Target, xanthine dehydrogenase from Verrucomicrobiota (possibly one domain of it): MASDFISDFQEARASGQPYVVVTVVQTQGSVPRHPGAKMIVFRDGSISGTVGGGKFESLVIGEAKERLKDGQNLLKKYPLREGETESFGAICGGEVTLWFEPHKRAPVLLLVGAGHCAQAIAQLAAVCGFHVTVVDDRKEWTEACPGVHRRVTEQSPQTVIRSQHWSGEDAIVLVSRNFMIDRDALEEAIKIRDVGYLGMIGSRKKVLQVYDELKVQGVRKEQLDRVYAPIGLDIGSDTPAEIAVSVMAEILQVLRKAKGAHLKISS

Starting nanobody (VHH): QVQLQESGGGLVQPGGSLRLSCAASGSIFSFYAVGWYRQPPGKQREWVATIFTDGDTMYADSVKGRFAISRDNAKNTVYLQMNDLKPEDTAVYYCNAFSVRRESWGQGTQVTVSS

Folding the sequences together gives this model.
Amino acid sequence: MASDFISDFQEARASGQPYVVVTVVQTQGSVPRHPGAKMIVFRDGSISGTVGGGKFESLVIGEAKERLKDGQNLLKKYPLREGETESFGAICGGEVTLWFEPHKRAPVLLLVGAGHCAQAIAQLAAVCGFHVTVVDDRKEWTEACPGVHRRVTEQSPQTVIRSQHWSGEDAIVLVSRNFMIDRDALEEAIKIRDVGYLGMIGSRKKVLQVYDELKVQGVRKEQLDRVYAPIGLDIGSDTPAEIAVSVMAEILQVLRKAKGAHLKISS
Amino acid sequence: QVQLQESGGGLVQPGGSLRLSCAASGSIFSFYAVGWYRQPPGKQREWVATIFTDGDTMYADSVKGRFAISRDNAKNTVYLQMNDLKPEDTAVYYCNAFSVRRESWGQGTQVTVSS
């Protein structure tokens, strides 16, 4: 089935994968594609669309991968030689100018739980630019979450946690109605090395109980040391909205590697 | 958005086998985990099996040892091999492609296990 660029671009954005859009912006002579042709290149080298095939396209894929590493746009001219493309006849002298535009993905915040604290956190996280996904088997509660981009009711938290590669820009927040749900989710989440933030709600007593239970199951202290629990900065928060401020401030502080000190100055 | 089409359902006798297919459209199917779910008559939809992007699998207890999920990313297809089928396996079977960000469901294929 043929697809157009708009459909492919929408799928790339939704995938949560980094990608590069490569556009033919100018041509001279005999070339495999006209200006406006586009290709999307993913980190693993897979593509959507084409700029001409063959060896030329392989060079372009390689260049796009470098643009994913440095995040920089690039305008580059390619002289075309005989045999470099499969869709281009062996005509000397063609030239193609390409524009490479890397696209970052929005960071993900996964909420395990859809209670009042989770709802407040979801709203603030969305304002802060996170793609917010909430997991709770109670459909009505997930539907009550404002600002949420994805609501999951039919998959376990563990399944959702395993469903993607995490990055240092992403956050996992365990705030479910039941500490056993959070414990089971935490057991899966601590296996992830690359997630930027992992936090769990609970009183000091409940957090220690969860840790003790996981240690009995073989989880090492070093795996738990990265967990922010009880979640949030100590700002005297009380209400769900204030707790959400405390949580989001901690997430941003951790992801940005910030000190969290007062900015006030002495007079 | 990924569009999914199930096939391979039908009527089978107890103890028999069926292989379901979930064919996907879209260039990025390999970035999604895929689950099979089923909805027995008059009941809520329930999870059956999942295959993740790295090839790892998980199964519901009720199907372990009888069902096998696999994927062929080159063909944008996920399979569910169902062996030793029982009348309680009768359901509409749905595939679900998902990531933490989004999901897509197929329209379902009927499996009926009856003598």
């Amino acid at each position: 089935m043929a697809s157009d660029f708009i459909s492919d671009f929408q799928e790339a954005r939704a995938s949560g994968q980094p990608y590069v859009v490569v556009t033919v912006v100018q041509t001279q002579g005999s070339v495999p594609r006209h200006p406006g042709a586009k290709m999307i290149v993913f980190r693993d080298g897979s593509i959507s669309g084409t700029v001409g095939g063959g060896k030329f396209e392989s060079l372009v894929i390689g260049e796009a991968k470098e643009r994913l590493k440095d995040g920089q746009n690039l305008l580059k001219k390619y002289p075309l030689r005989e045999g470099e493309t499969e869709s281009f006849g062996a005509i000397c002298g063609g030239e193609v100018t390409l524009w490479f535009e890397p696209h970052k993905r929005a960071p993900v915040l996964l909420l395990v739980g859809a209670g009042h604290c989770a709802q407040a956190i979801a709203q603030l996280a969305a304002v802060c630019g996170f793609h917010v996904t909430v997991v709770d088997d109670r459909k009505e509660w997930t539907e009550a979450c404002p600002g949420v981009h994805r609501r999951v009711t039919e998959q376990s938290p563990q399944t959702v946690i395993r469903s993607q590669h995490w990055s240092g820009e992403d956050a996992i927040v365990l705030v479910s109605r039941n500490f056993m749900i959070d414990r089971d989710a935490l057991e899966e989440a601590i296996k992830i090395r690359d997630v930027g933030y992992l936090g769990m709600i609970g009183s000091r007593k409940k957090v220690l109980q969860v840790y003790d239970e996981l240690k009995v199951q073989g989880v090492r202290k070093e795996q738990l040391d990265r967990v922010y629990a009880p979640i949030g900065l100590d700002i005297g928060s009380d209400t769900p909205a204030e707790i959400a401020v405390s949580v989001m401030a901690e997430i941003l502080q951790v992801l940005r590697k910030a000190k969290g000190a007062h900015l006030k100055i002495s007079s | 958005q990924v569009q999914l089409q199930e096939s391979g359902g039908g009527l089978v006798q107890p103890g028999g086998s069926l292989r379901l297919s979930c064919a996907a459209s879209g260039s990025i199917f390999s970035f999604y985990a895929v689950g099979w779910y089923r909805q027995p008559p008059g009941k809520q939809r329930e999870w059956v099996a999942t295959i993740f992007t790295d090839g790892d699998t998980m199964y519901a207890d009720s199907v372990k040892g009888r069902f096998a999920i696999s994927r062929d990313n080159a063909k944008n297809t996920v399979y569910l091999q169902m062996n030793d089928l029982k009348p309680e396996d009768t359901a509409v079977y749905y595939c679900n492609a998902f990531s933490v960000r989004r999901e897509s469901w197929g329209q379902g294929t009927q499996v009926t296990v009856s003598s």

The site spanned two stretches of the target. The binder's CDR1 met target E11, Q17, F42 and D44, while CDR3 reached V108, H131, T133 and R150. CDR2 and CDR3 shared the helix carrying T159, R162 and S163, and the framework met E154. Numbering is sequential along each chain, not by an antibody scheme. All structures and binding effects here were computed, not measured.

The first design was F98L, in CDR3, where the phenylalanine lay against target Q155, T159 and S163. It was predicted to diminish binding sharply. The model found no reliable placement for the binder, suggesting that leucine could not replace the broad, flat ring.

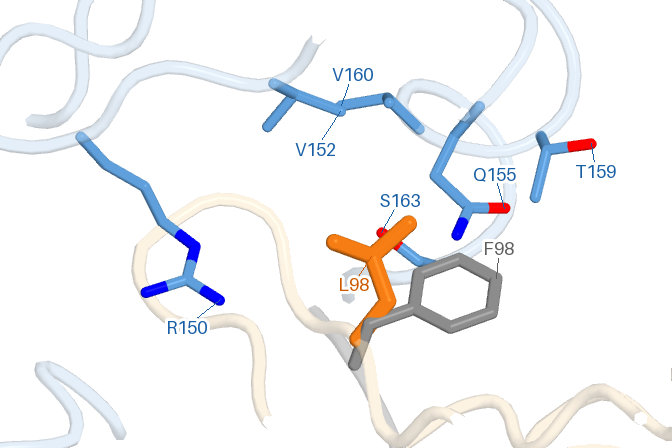
F98L near target Q155, T159 and S163, with the old side chain gray, the new one orange and target residues blue. Throughout, dashed lines are the polar contacts of just the one model drawn; the text counts only contacts that most of the models share.

A33D changed a CDR1 alanine that rested on target S163. By the model, this design was far less likely to bind. Its pose was uncertain, but a snug spot against the helix probably had little room for a larger, charged group.

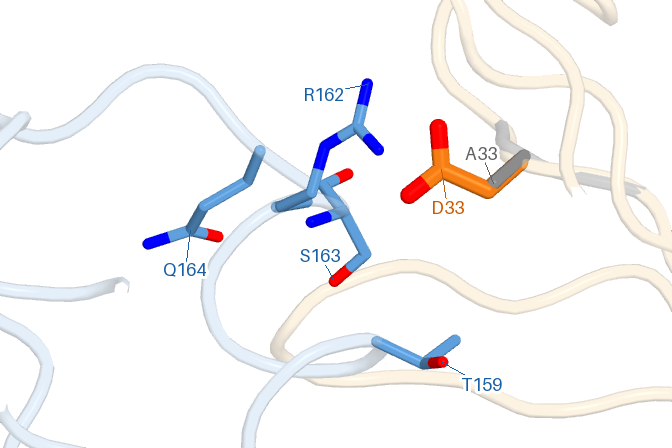
A33D laid onto the earlier design's pose, with target T159, R162, S163 and Q164.

G26L added a side chain to a CDR1 glycine with no consistent target contact. The mutation was predicted to be neutral and was not kept. Leucine reached target E11, apparently too peripheral a contact to matter.

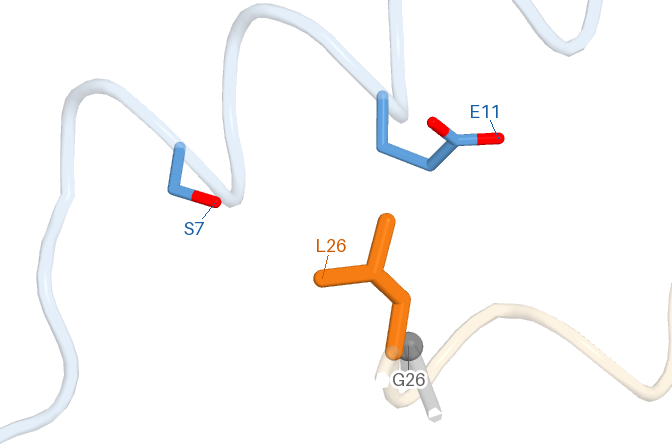
G26L beside target S7 and E11.

S99Y replaced a CDR3 serine whose backbone hydrogen-bonded to target R150. It was predicted to be strongly deleterious. No dependable pose emerged, perhaps because the bulky ring crowded a loop lying close to the target.

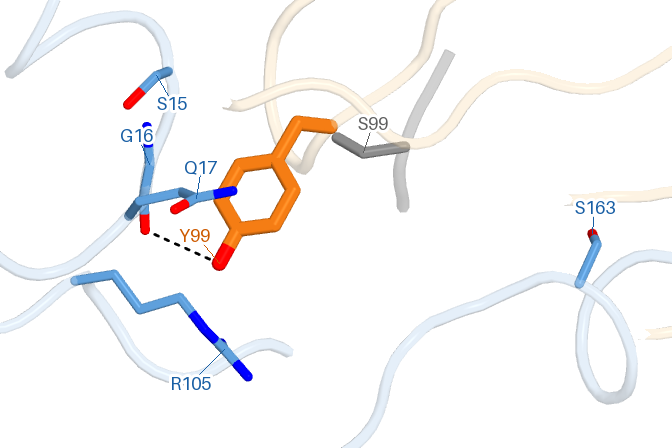
S99Y with target S15, G16 and Q17.

S27W changed a CDR1 serine that only grazed target I47 and S48. It was predicted to boost binding and became the running best. Tryptophan settled against target E11, and the added surface plausibly outweighed the loss of binder F31's contact with target D44.

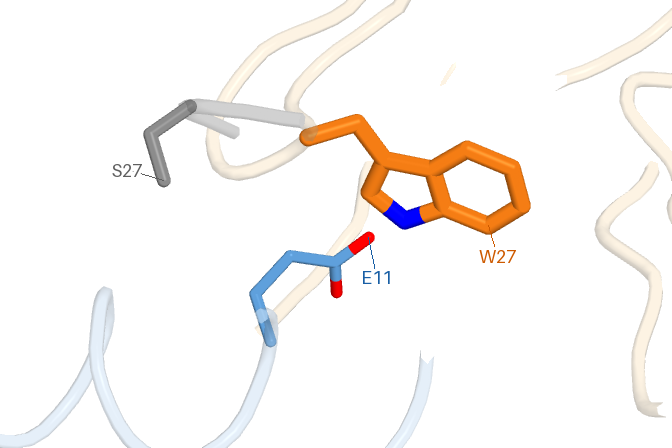
S27W and target E11, with the old binder laid onto the new pose.

G26S+F98Y altered the glycine, now just brushing target E11, and the ring lying on target Q155, T159 and S163. The pair was predicted to bind far less well than the running best and could not be placed confidently. Neither mutation was tested alone, though the earlier sensitivity of position 98 made tyrosine's added hydroxyl the likelier culprit.

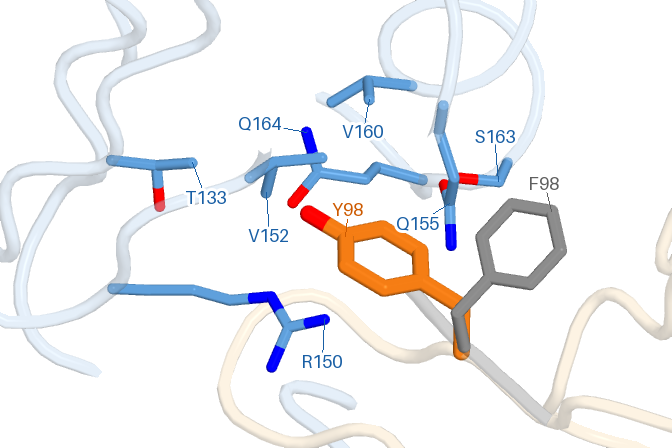
F98Y among target T133, Q155, V160 and S163.

S99N+R101I changed two CDR3 residues. The serine made its backbone bond to target R150. The arginine touched target G16, V108 and H131 and hydrogen-bonded to A106 and H131, but also pressed against the like-charged R105. The combination was predicted to be beneficial and was carried forward. N99 kept the R150 bond and added one to the backbone of target S15, while I101 lost arginine's hydrogen bonds but stayed against V108 and H131. The new bond, relief of charge repulsion, or both could have accounted for the gain.

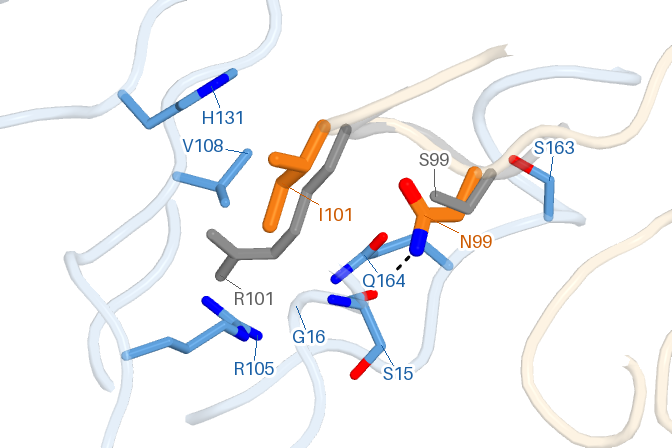
S99N+R101I with target S15, R105, V108 and H131.

G26A returned to the glycine, which skimmed target S7 and E11. Predicted binding was essentially unchanged, so glycine stayed. Alanine hardly reached E11, and shifts elsewhere may have cancelled out: binder W27 gained target D8 and S48, while binder Y32 lost S15 and binder R102 lost its salt bridge to E11.

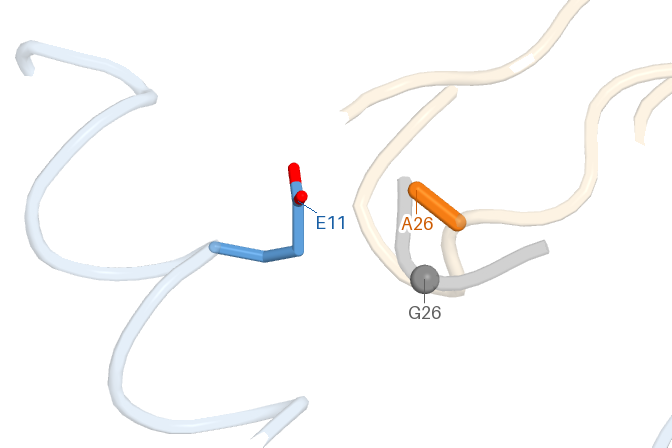
G26A next to target E11.

Y32F removed the hydroxyl from a CDR1 tyrosine that hydrogen-bonded to target E11 and leaned on E11 and S15. The model found it neutral, and it was not adopted. Phenylalanine retained only S15, suggesting that the E11 interaction added little.

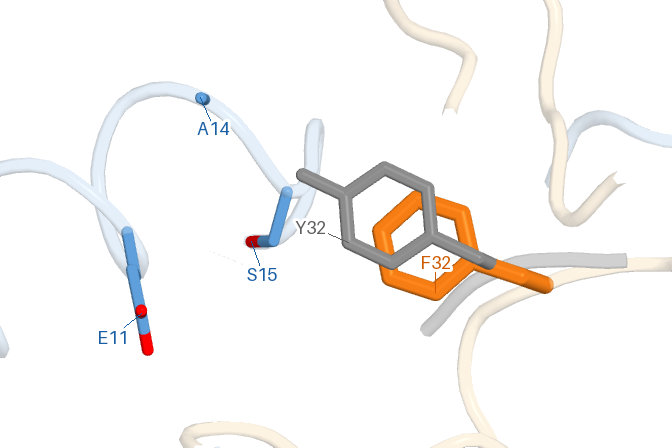
Y32F with target E11, A14 and S15.

Y32W put a larger ring in place of that same tyrosine, against target E11 and S15. This was predicted to diminish binding. Tryptophan moved onto target A14, and binder N99 gained a bond to the A14 backbone. However, binder A33, V100 and R102 lost contacts with target S163, W166 and E11, respectively, as though the extra bulk had displaced neighboring loops.

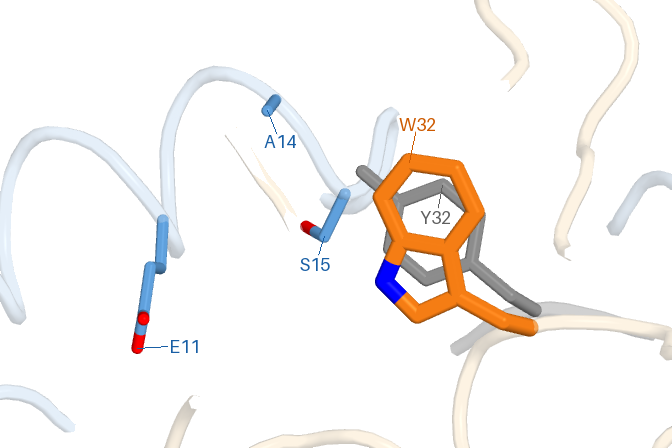
Y32W with target E11, A14 and S15.

F31Q+N99I replaced a CDR1 ring resting on target Q17 and F42, along with the asparagine bonded to target S15 and R150. The design was less likely to bind, by the model. Q31 kept F42 and hydrogen-bonded to target D44 and S46, while I99 kept the R150 bond but merely touched S15. Binder W27 gained contacts with target D8 and I40, and binder R102 lost its salt bridge. Losing the S15 hydrogen bond may have hurt, but the two mutations' effects could not be separated.

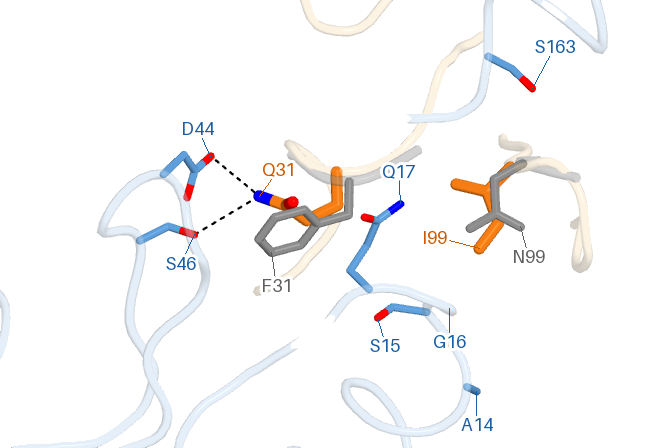
F31Q+N99I with target S15, Q17, D44 and S46.

F52Y added a hydroxyl to the CDR2 ring lying across target T159 and R162. It was predicted to be deleterious. Tyrosine kept both contacts and even hydrogen-bonded to T159, so the contacts did not explain the result.

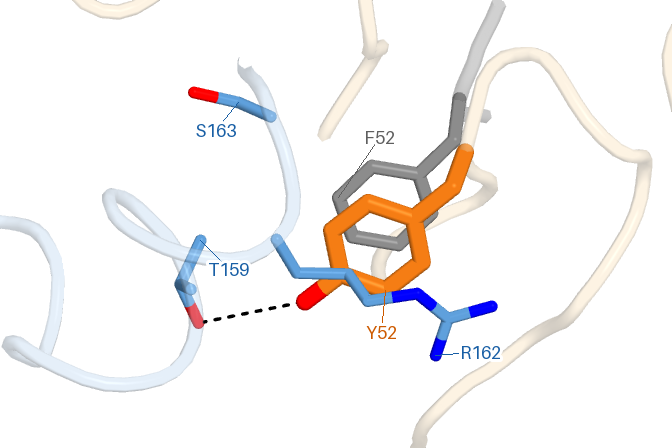
F52Y against target T159, R162 and S163.

I101V shortened the CDR3 isoleucine that touched target V108 and H131. The predicted effect was neutral, and isoleucine remained. Valine held H131 but lost V108, so a smaller branched hydrophobic residue seemed sufficient.

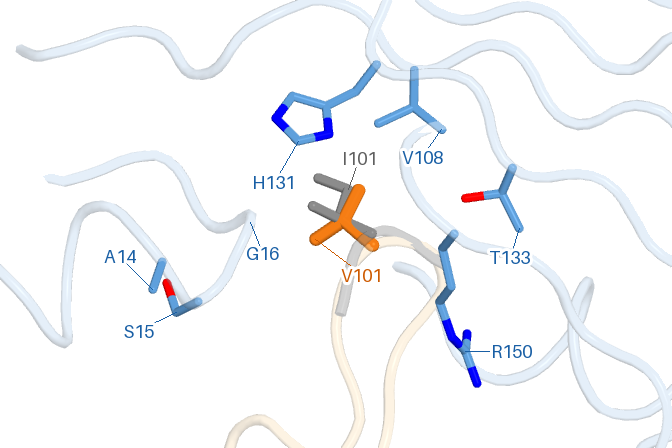
I101V near target G16, V108 and H131.

R102Y replaced a CDR3 arginine that formed a salt bridge with target E11 and lay against A14. The model made this design more likely to bind, and it became the running best. Tyrosine kept A14, while binder W27 gained hydrogen bonds to E11 and contact with target I40. The benefit may have been indirect, with E11 freed to engage CDR1.

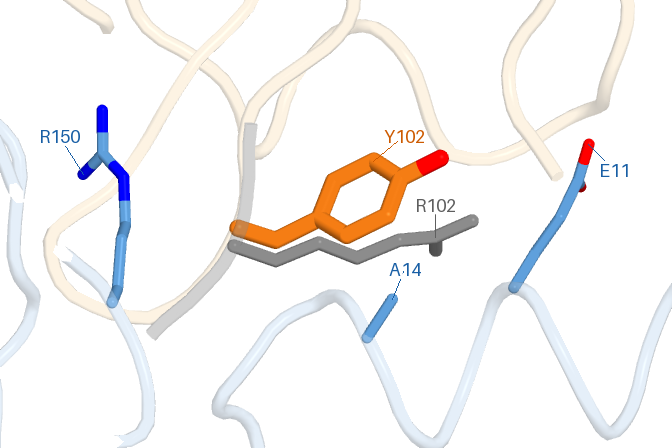
R102Y with target E11, A14 and R150.

A33G removed the methyl group resting on target S163. Binding was predicted to diminish. Glycine made no lasting contact, and binder W27 and I101 lost target I40 and V108, respectively. Together with A33D, this suggested a spot that needed filling, but only by something small.

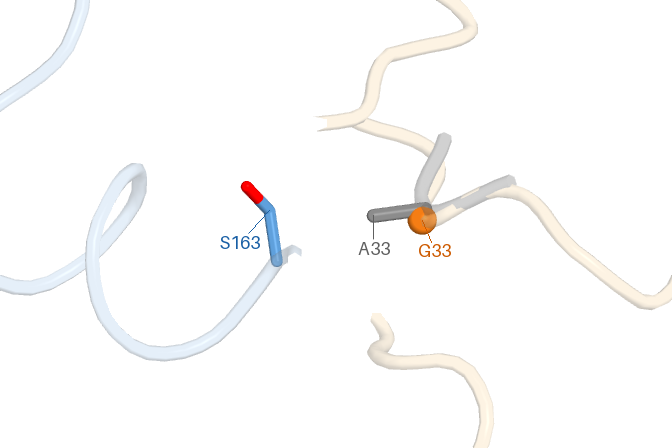
A33G beside target S163.

F31E put a charge in place of the ring that now touched target S15, Q17, F42 and D44. It was predicted to be neutral and was not retained. E31 hydrogen-bonded to target H165 and, through its backbone, to Q17. Binder W27 lost its bonds to target E11, while binder I28 and Y32 gained interactions with Q17 and S15, apparently an even trade.

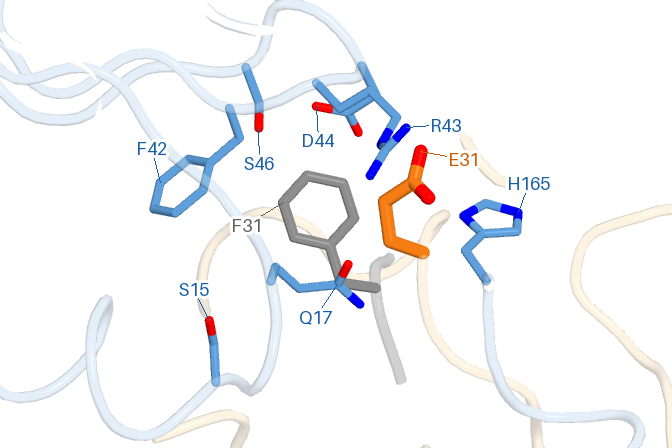
F31E with target Q17, F42, D44 and H165.

W27S+F31L replaced two CDR1 aromatics. The tryptophan covered target D8, I40, F42, I47 and S48 and hydrogen-bonded to E11, and the phenylalanine touched S15, Q17, F42 and D44. The pair was predicted to boost binding and became the running best. The restored S27 hydrogen-bonded to S48, and L31 kept Q17, F42 and D44. Binder S30 gained a bond to target D44 and binder M58 reached R162, though binder Y102 left A14. Smaller side chains may have let CDR1 seat better, but neither mutation could be credited alone.

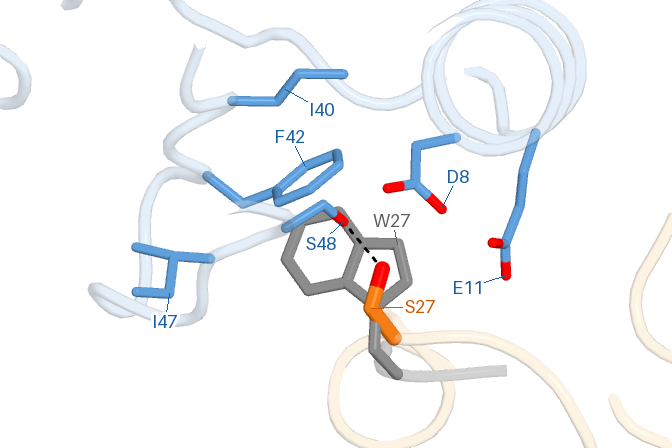
W27S with target D8, E11, I40, F42, I47 and S48.

That design was the overall best. It carried F31L+S99N+R101I+R102Y and was, by the model, far more likely to bind than the starting nanobody, with a confidently predicted interface.

Final sequence: QVQLQESGGGLVQPGGSLRLSCAASGSIFSLYAVGWYRQPPGKQREWVATIFTDGDTMYADSVKGRFAISRDNAKNTVYLQMNDLKPEDTAVYYCNAFNVIYESWGQGTQVTVSS

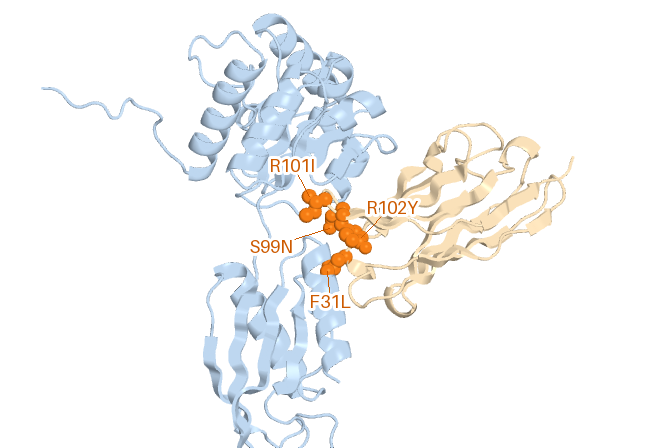
The whole final complex, with the target pale blue, the binder pale orange and side chains that differ from the start as orange spheres.

Overall, the predictions favored binder F98, F52 and a small A33 against the target helix from T159 to S163. In CDR3, they favored N99 bonding to the target's S15 backbone together with an uncharged, branched residue at 101, near target V108, H131 and R105, and tyrosine over arginine at 102. Binder V100, seated among target V108, V160 and W166, looked central but was never varied. Nor were the salt bridges from binder R45, D56 and E103 to target E154, R162 and R150.

CDR1 was more accommodating near target F42 and D44, where the model preferred S27 paired with L31. Position 26 tolerated alanine or leucine, and position 32 accepted tyrosine or phenylalanine. The predictions argued against replacing F98, placing aspartate or glycine at 33, adding a hydroxyl at 52, or introducing the bulk of tyrosine at 99 or tryptophan at 32.